# Reshaping a minibinder against a TetR-type protein

A lone tyrosine, set among arginines, lysines and smaller polar residues, marks the site studied here on an HTH tetR-type domain-containing protein. Its ring offers a flat surface for packing, while its hydroxyl can form hydrogen bonds.

Target sequence: MGRRRAFDEDEVVRAAVELFGGRSYDGVSIDDLVNHLGVHRNSLYKTFGSKRGLYLVALRRHLADDVRPLAETLAAATDAATALRLVTSADLGLLLLAAAERAPADEEVATEVTTALATVDQAIADALGIPIDLAAALTATALGLRLRGDPGGAGAALTRRLDPLD

Starting minibinder, 73 residues: SSFLDEMRRLVRERQPEEDHEWFDDMFSLMERGEASDDQVEDVLETFRGRDMELYLIFAPYAAAYMAEMARRQ

Structure prediction before any mutation:
Amino acid sequence: MGRRRAFDEDEVVRAAVELFGGRSYDGVSIDDLVNHLGVHRNSLYKTFGSKRGLYLVALRRHLADDVRPLAETLAAATDAATALRLVTSADLGLLLLAAAERAPADEEVATEVTTALATVDQAIADALGIPIDLAAALTATALGLRLRGDPGGAGAALTRRLDPLD
Amino acid sequence: SSFLDEMRRLVRERQPEEDHEWFDDMFSLMERGEASDDQVEDVLETFRGRDMELYLIFAPYAAAYMAEMARRQ
């Protein structure tokens, strides 16, 4: 009782972005959400309808707050090495988990993920003056390097080869 | 339905009081054919994490409900 507080939708959604982005959809139960956020279960359901409903709102918020600004920053990139570094360092955790975990079986998530990645690819293509297929290859490379954690310096080696002096 | 009335009784006996309203709301949506598959799955997940016996009792109803809703589409 004392741990339940007034419902603030913006705060709930931001906390959900962090929780899902750190633990994945299946790694977060409704009980985890209620306890972490300190809100009544009924309040979450009246606003979001379901765990999936909250997840979709959280995903869209992450795309607006973290992915869209990345695309804008990429517009100023002058070379492939810079674009690669920007994508590699961006806060894309929930996007990547959505792509791997939920998109294969959830068409609405798949659409959000596909649209977000296409926006990034287009930003790179426009900034560097390259075909969209090459931009998508750069995006895929950056995402792959993130997943590997760069244990042997592969990201640094690739970045040096993509230096604008080439 | 008599099954969902039985579920309400079991929930009142075996689930925390703070969640009784939520379960009642979900079961009422199911009685009206208005519960989404996502909502039914959230009830299943809740039972699976808390009370495997309730999960096993509810699962056949959940499957039948989702199959019926699929036929209506």

The binder met this site with its second and third helices. Each mutant was made from, and compared with, the working design, meaning the best design up to that point. All structures, and every rise, fall or standstill in affinity, were estimated by computation rather than measured.

## 1. D25R

D25R, in helix 2, left predicted affinity about the same. The binder's Asp25 had hydrogen-bonded to the target's Asn42, whereas the longer arginine lay against Lys46. One contact may have compensated for the other, and the working design kept its aspartate.

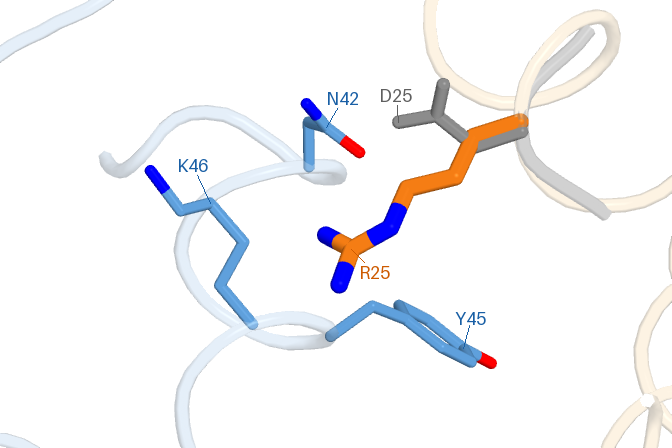
D25R near target Asn42, Tyr45 and Lys46, with the old side chain gray, the new one orange and the target's residues blue. Here and below, any dashes link polar atoms that lie close in one sampled model; only those that persist from model to model count as bonds in the text.

## 2. D42G

With D42G, in helix 3, predicted affinity decreased sharply. Binder Asp42 had nestled among the target's Ile30, Tyr45, Ser50 and Lys51, hydrogen-bonding to Tyr45 and the backbone of Lys51. The mutant could not be placed reliably on the target. Glycine has no side chain to fill that space and tends to loosen helices, and either could have contributed.

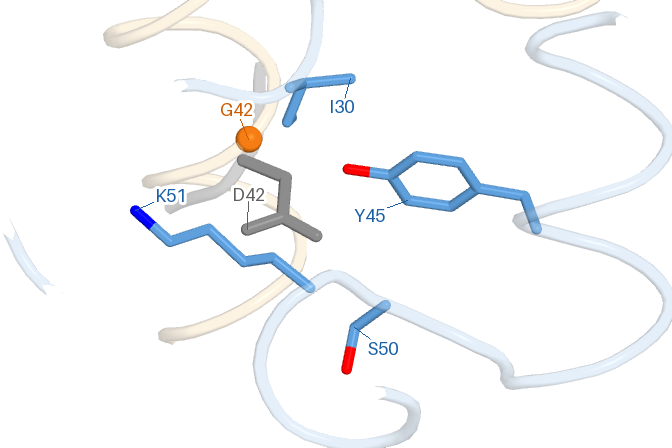
D42G with target Ile30, Tyr45, Ser50 and Lys51.

## 3. R50T

R50T, further along helix 3, decreased predicted affinity. Binder Arg50 had formed a salt bridge with the target's Asp31, despite lying near the like-charged Arg41. With threonine, the binding geometry was uncertain. The bridge was probably worth more than any relief from repulsion.

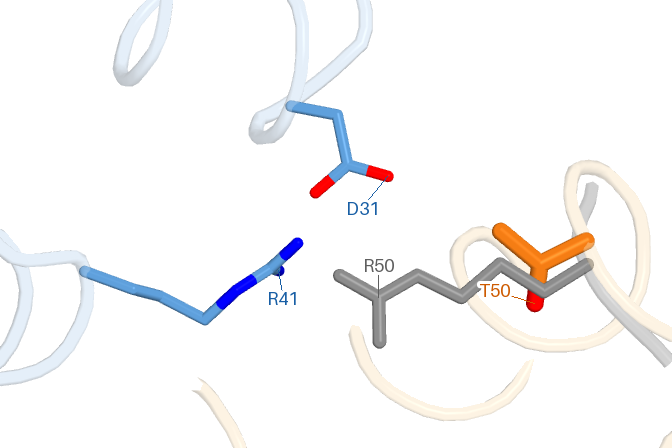
R50T beside target Asp31 and Arg41.

## 4. W22Y

W22Y, in helix 2, increased predicted affinity. The tryptophan had rested against the target's Arg41 and Tyr45 and made a backbone hydrogen bond with Asn42; the tyrosine packed against all of them. Binder Leu29 and Thr46 gained packing against target Tyr45 and Arg41, respectively, while binder Asp42 lost its hold on Tyr45. The smaller ring may have let the helices settle more comfortably. The change was carried forward.

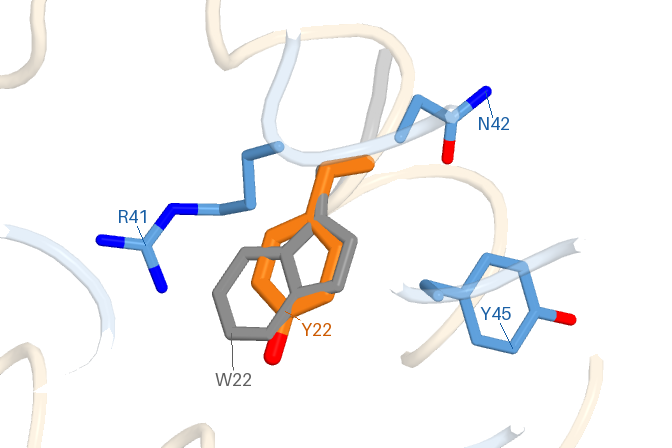
W22Y among target Arg41, Asn42 and Tyr45.

## 5. Y22N

Y22N caused a large decrease in predicted affinity. The binder's tyrosine had spanned target Arg41, Asn42 and Tyr45, and no dependable bound arrangement emerged without it. A short, polar amide presumably could not replace the ring's broad surface.

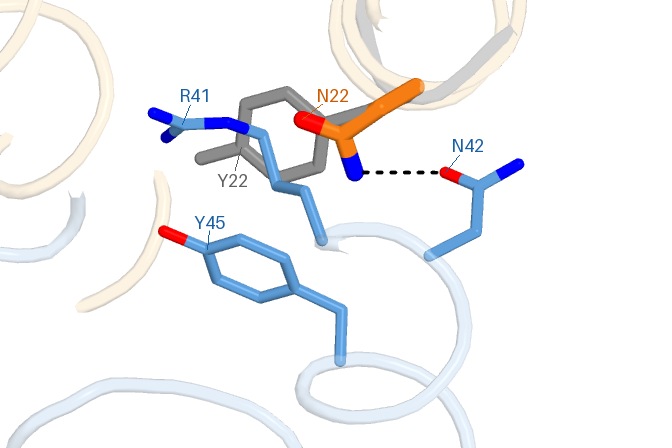
Y22N with target Arg41, Asn42 and Tyr45.

## 6. E21Q

After E21Q, in helix 2, predicted affinity decreased. Binder Glu21 had both hydrogen-bonded to and leaned against the target's Asn42, which glutamine only grazed. A charged carboxylate is generally a stronger hydrogen-bond acceptor than an amide, which may explain the difference. A new hydrogen bond from binder Glu45 to the backbone of target Ile30 evidently did not make up for it.

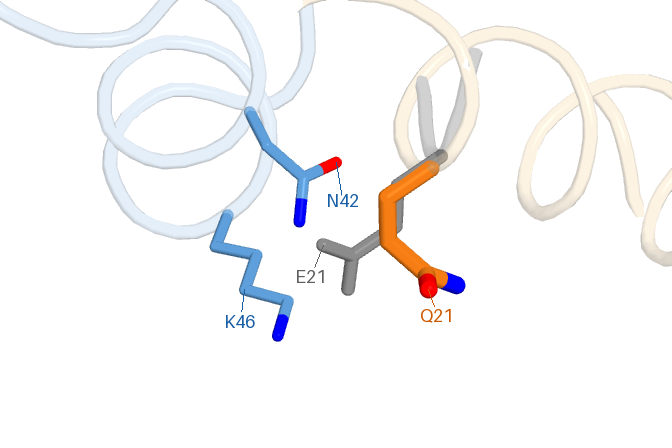
E21Q near target Asn42 and Lys46.

## 7. Y22M

Y22M decreased predicted affinity steeply. In place of the ring's fit against target Arg41, Asn42 and Tyr45, methionine gave no well-defined complex. Together with the asparagine result, this suggested that the position needed a flat, rigid aromatic group, and that hydrophobicity alone was insufficient.

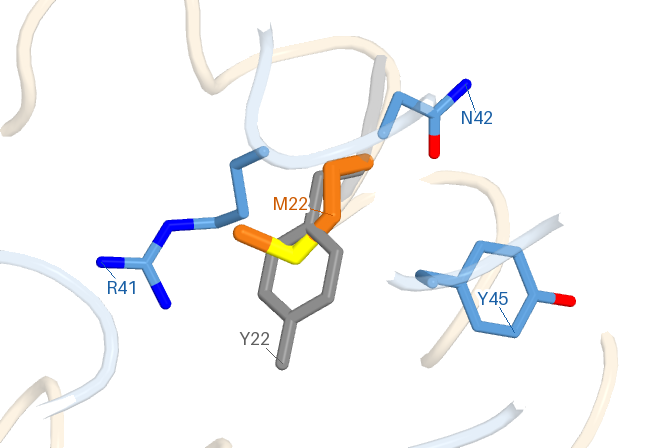
Y22M laid onto the earlier design's pose, with target Arg41, Asn42 and Tyr45.

## 8. D38T

For D38T, in helix 3, the result was a large decrease in predicted affinity. Binder Asp38 had lain against the target's Arg52 and formed a salt bridge with it. The mutant's position on the target was unresolved. Threonine is neutral and branched near the backbone, so it probably matched neither the charge nor the shape required.

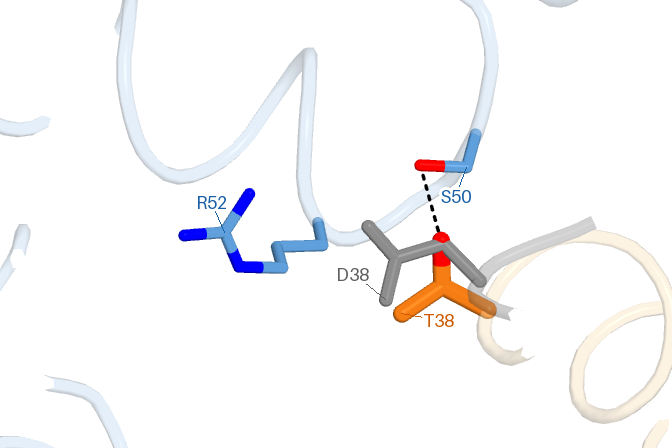
D38T beside target Ser50 and Arg52.

## 9. L29R

With L29R, in helix 2, predicted affinity increased. Leucine had offered the target's Tyr45 a nonpolar surface, whereas arginine hydrogen-bonded to it. A long side chain with a polar tip seemed better suited to this side of the tyrosine. L29R joined W22Y in the working design.

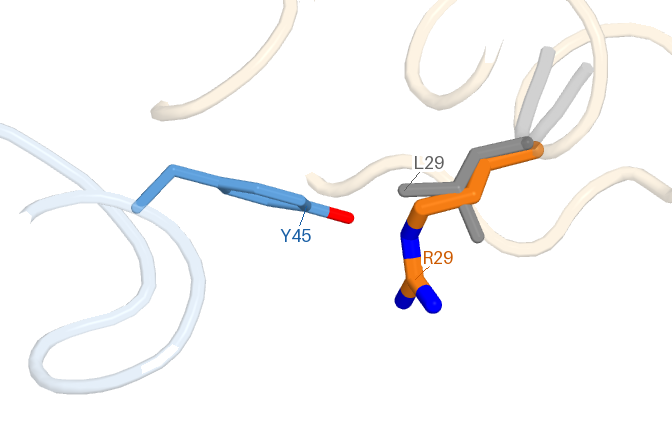
L29R next to target Tyr45.

## 10. D25N

D25N greatly decreased predicted affinity. By now, binder Asp25 had different partners, resting against the target's Tyr45 and forming a salt bridge with Lys46. Asparagine exchanged these for a hydrogen bond to target Asn42, so the lost charge was a likely contributor. Arginine had been tolerated here before that bridge existed, a reminder that a position's role can shift as its neighbours change.

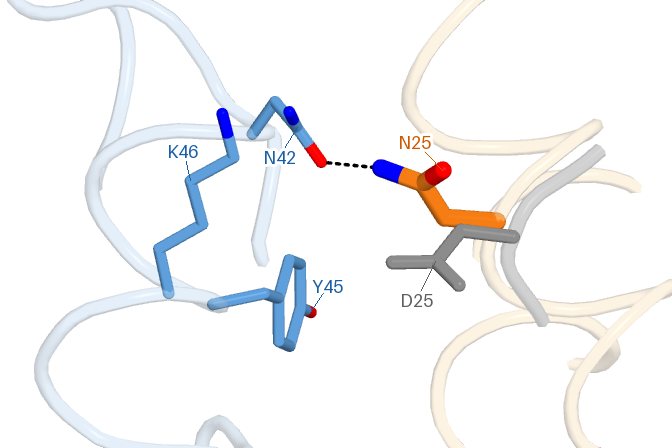
D25N with target Asn42, Tyr45 and Lys46.

## 11. D38E

D38E brought a steep decrease in predicted affinity. Aspartate had paired with the target's Arg52, but glutamate yielded no trustworthy placement despite carrying the same charge. Its extra methylene may have pushed the carboxylate out of position. Alongside D38T, this suggested a need for an acid of just the aspartate's length.

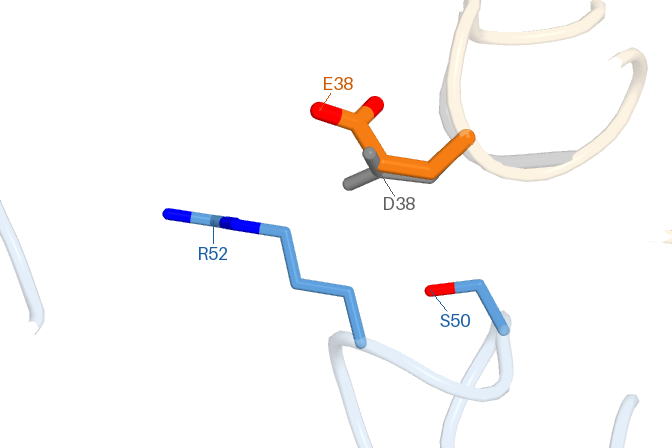
D38E near target Ser50 and Arg52.

## 12. D25A

Following D25A, predicted affinity decreased. Alanine made no lasting contact where aspartate had engaged target Tyr45 and Lys46, and binder Arg29 also lost its hydrogen bond to Tyr45. This again pointed to the value of the acid in this background, although the contacts did not explain why alanine cost less than asparagine.

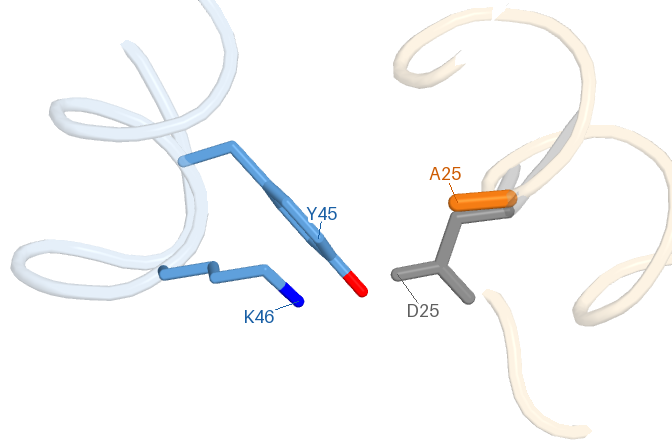
D25A beside target Tyr45 and Lys46.

## 13. E18D

E18D, in helix 2, led to a decrease in predicted affinity. Binder Glu18 had formed a salt bridge with Arg4 in a target loop, while the shorter aspartate merely brushed target Met1 and His40. The bridge between binder Asp25 and target Lys46 disappeared too. Here, unlike at binder position 38, the longer acid appeared to have the appropriate reach.

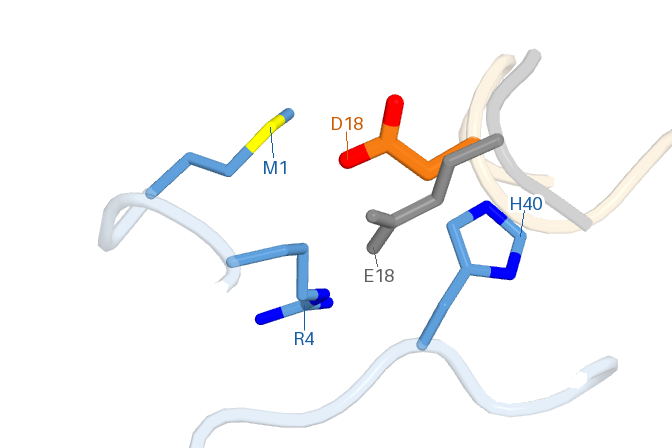
E18D with target Met1, Arg4 and His40.

## 14. D42V

D42V decreased predicted affinity by a wide margin. Binder Asp42 had still been tucked against target Ile30, Ser50 and Lys51, hydrogen-bonding to the Lys51 backbone. Valine gave no convincing bound structure. Neither it nor glycine has a side chain that can accept a hydrogen bond, suggesting that this niche needed polarity as well as filling.

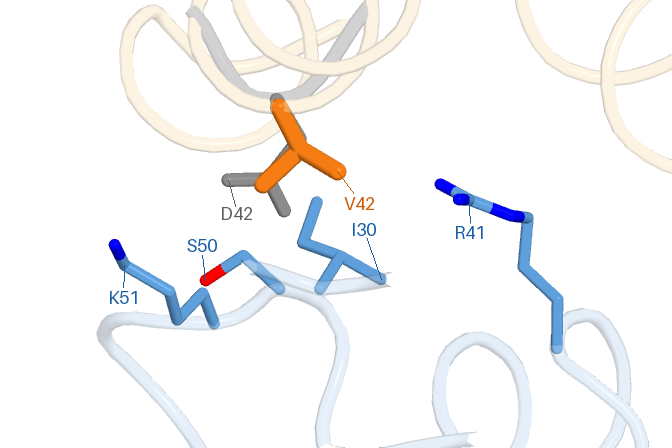
D42V laid onto the earlier design's pose, with target Ile30, Arg41, Ser50 and Lys51.

## 15. R29K

With R29K, predicted affinity decreased. Arginine had hydrogen-bonded to the target's Tyr45, but lysine found no steady partner. Binder Asp25 also lost its bridge to target Lys46, and binder Gln39 its packing against Tyr45. Positive charge alone was apparently not enough, and the reach and broad hydrogen-bonding tip of arginine probably mattered.

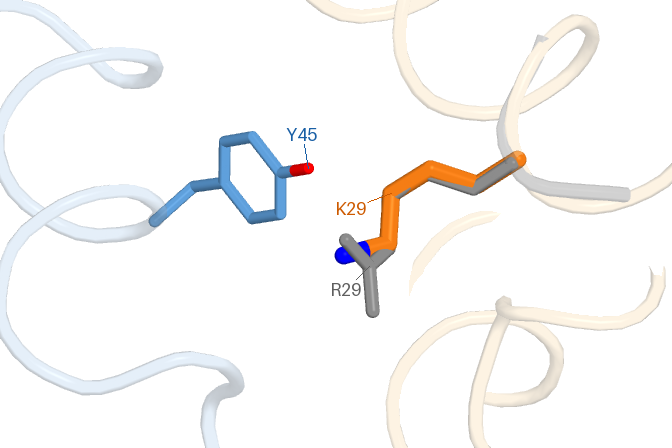
R29K next to target Tyr45.

## 16. I57A

I57A, in helix 4, increased predicted affinity. Neither isoleucine nor alanine touched the target consistently, so the contacts did not explain the gain. Alanine favors helices and may have altered the binder's own packing, but that remained conjecture. The change entered the working design alongside W22Y+L29R.

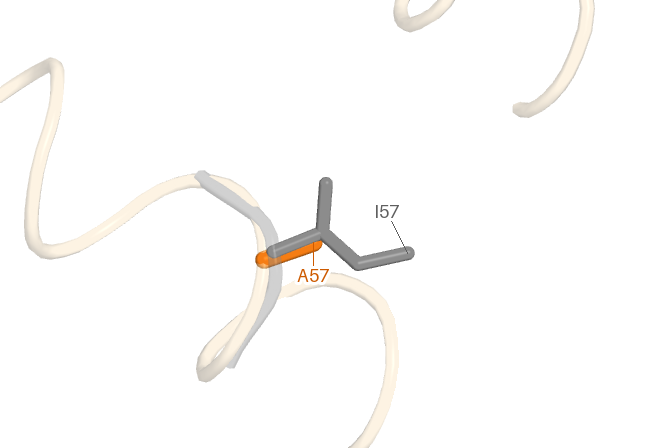
I57A, with no target residue close enough to be drawn.

## 17. Q39Y

Q39Y, in helix 3, decreased predicted affinity. Both side chains lay against the target's Tyr45, but only glutamine hydrogen-bonded to the backbone of Gly49. Binder Asp38 gained packing against target Ser50, yet binder Glu21 and Tyr22 lost theirs against Asn42, as did binder Met26 against Tyr45. The bulky ring may have nudged helix 2 away from its partners.

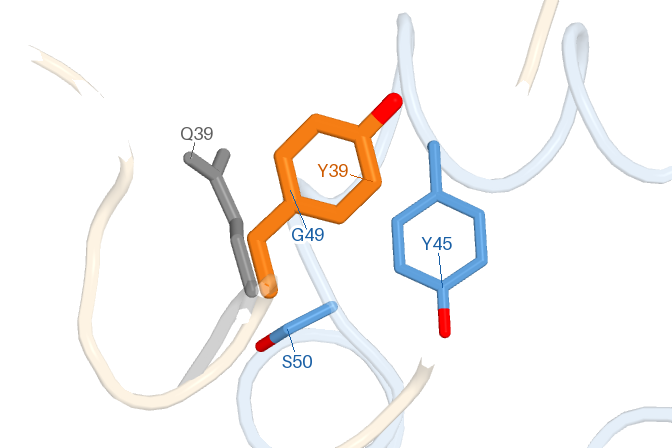
Q39Y among target Tyr45, Gly49 and Ser50.

## 18. R50H

R50H produced a large decrease in predicted affinity. Histidine touched and hydrogen-bonded to the target's Asp31, but the arginine's salt bridge was gone. Histidine is mostly uncharged at neutral pH, so, as with threonine, losing the charge pair was a plausible cause. The contacts left unclear why histidine's decrease was so large.

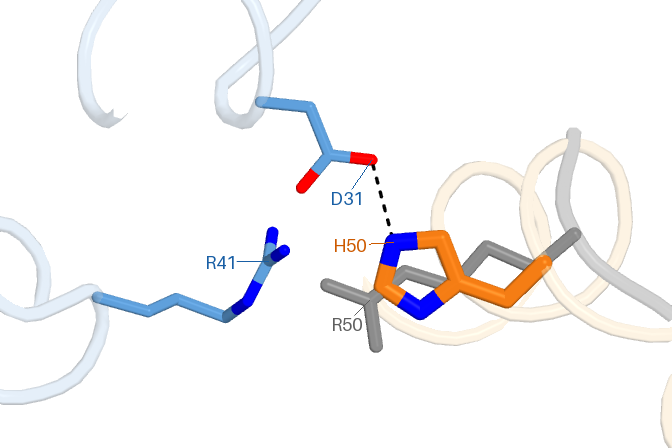
R50H beside target Asp31 and Arg41.

## The final design

The best design overall was W22Y+L29R+I57A. Its predicted affinity was far higher than that of the starting design, and its interface was modelled with confidence.

Final sequence: SSFLDEMRRLVRERQPEEDHEYFDDMFSRMERGEASDDQVEDVLETFRGRDMELYLAFAPYAAAYMAEMARRQ

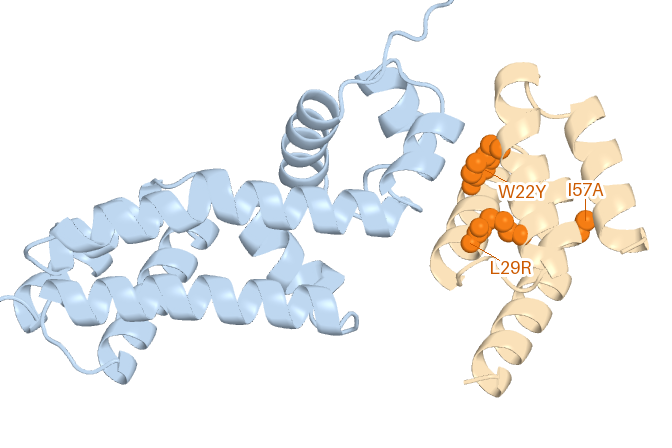
The whole final complex, with the target pale blue, the binder pale orange and the side chains of W22Y+L29R+I57A as orange spheres.

## What this target wants from a binder

On binder helix 2, the predictions favored an aromatic ring at position 22, tyrosine over tryptophan, lying against target Arg41, Asn42 and Tyr45. They also favored arginine at 29 to hydrogen-bond with Tyr45. Acids suited the surrounding positions: Glu18 for target Arg4, Glu21 for Asn42 and, in the later designs, Asp25 for Lys46.

On helix 3, they favored Asp38 against target Arg52, Gln39 and Asp42 for the backbone at Gly49 and Lys51, and Arg50 opposite Asp31. Away from the interface, alanine was preferred to isoleucine at 57. Binder Asp19, Met26, Glu45 and Thr46 also made contacts but were never varied.

The changes to avoid, according to these predictions, were removing the ring at 22, putting glycine or valine at 42, introducing tyrosine at 39 and neutralizing an established salt bridge. Even conservative swaps of acid for acid, acid for amide or lysine for arginine lowered predicted affinity, suggesting that this site needs each polar group at a particular distance as well as with a suitable charge.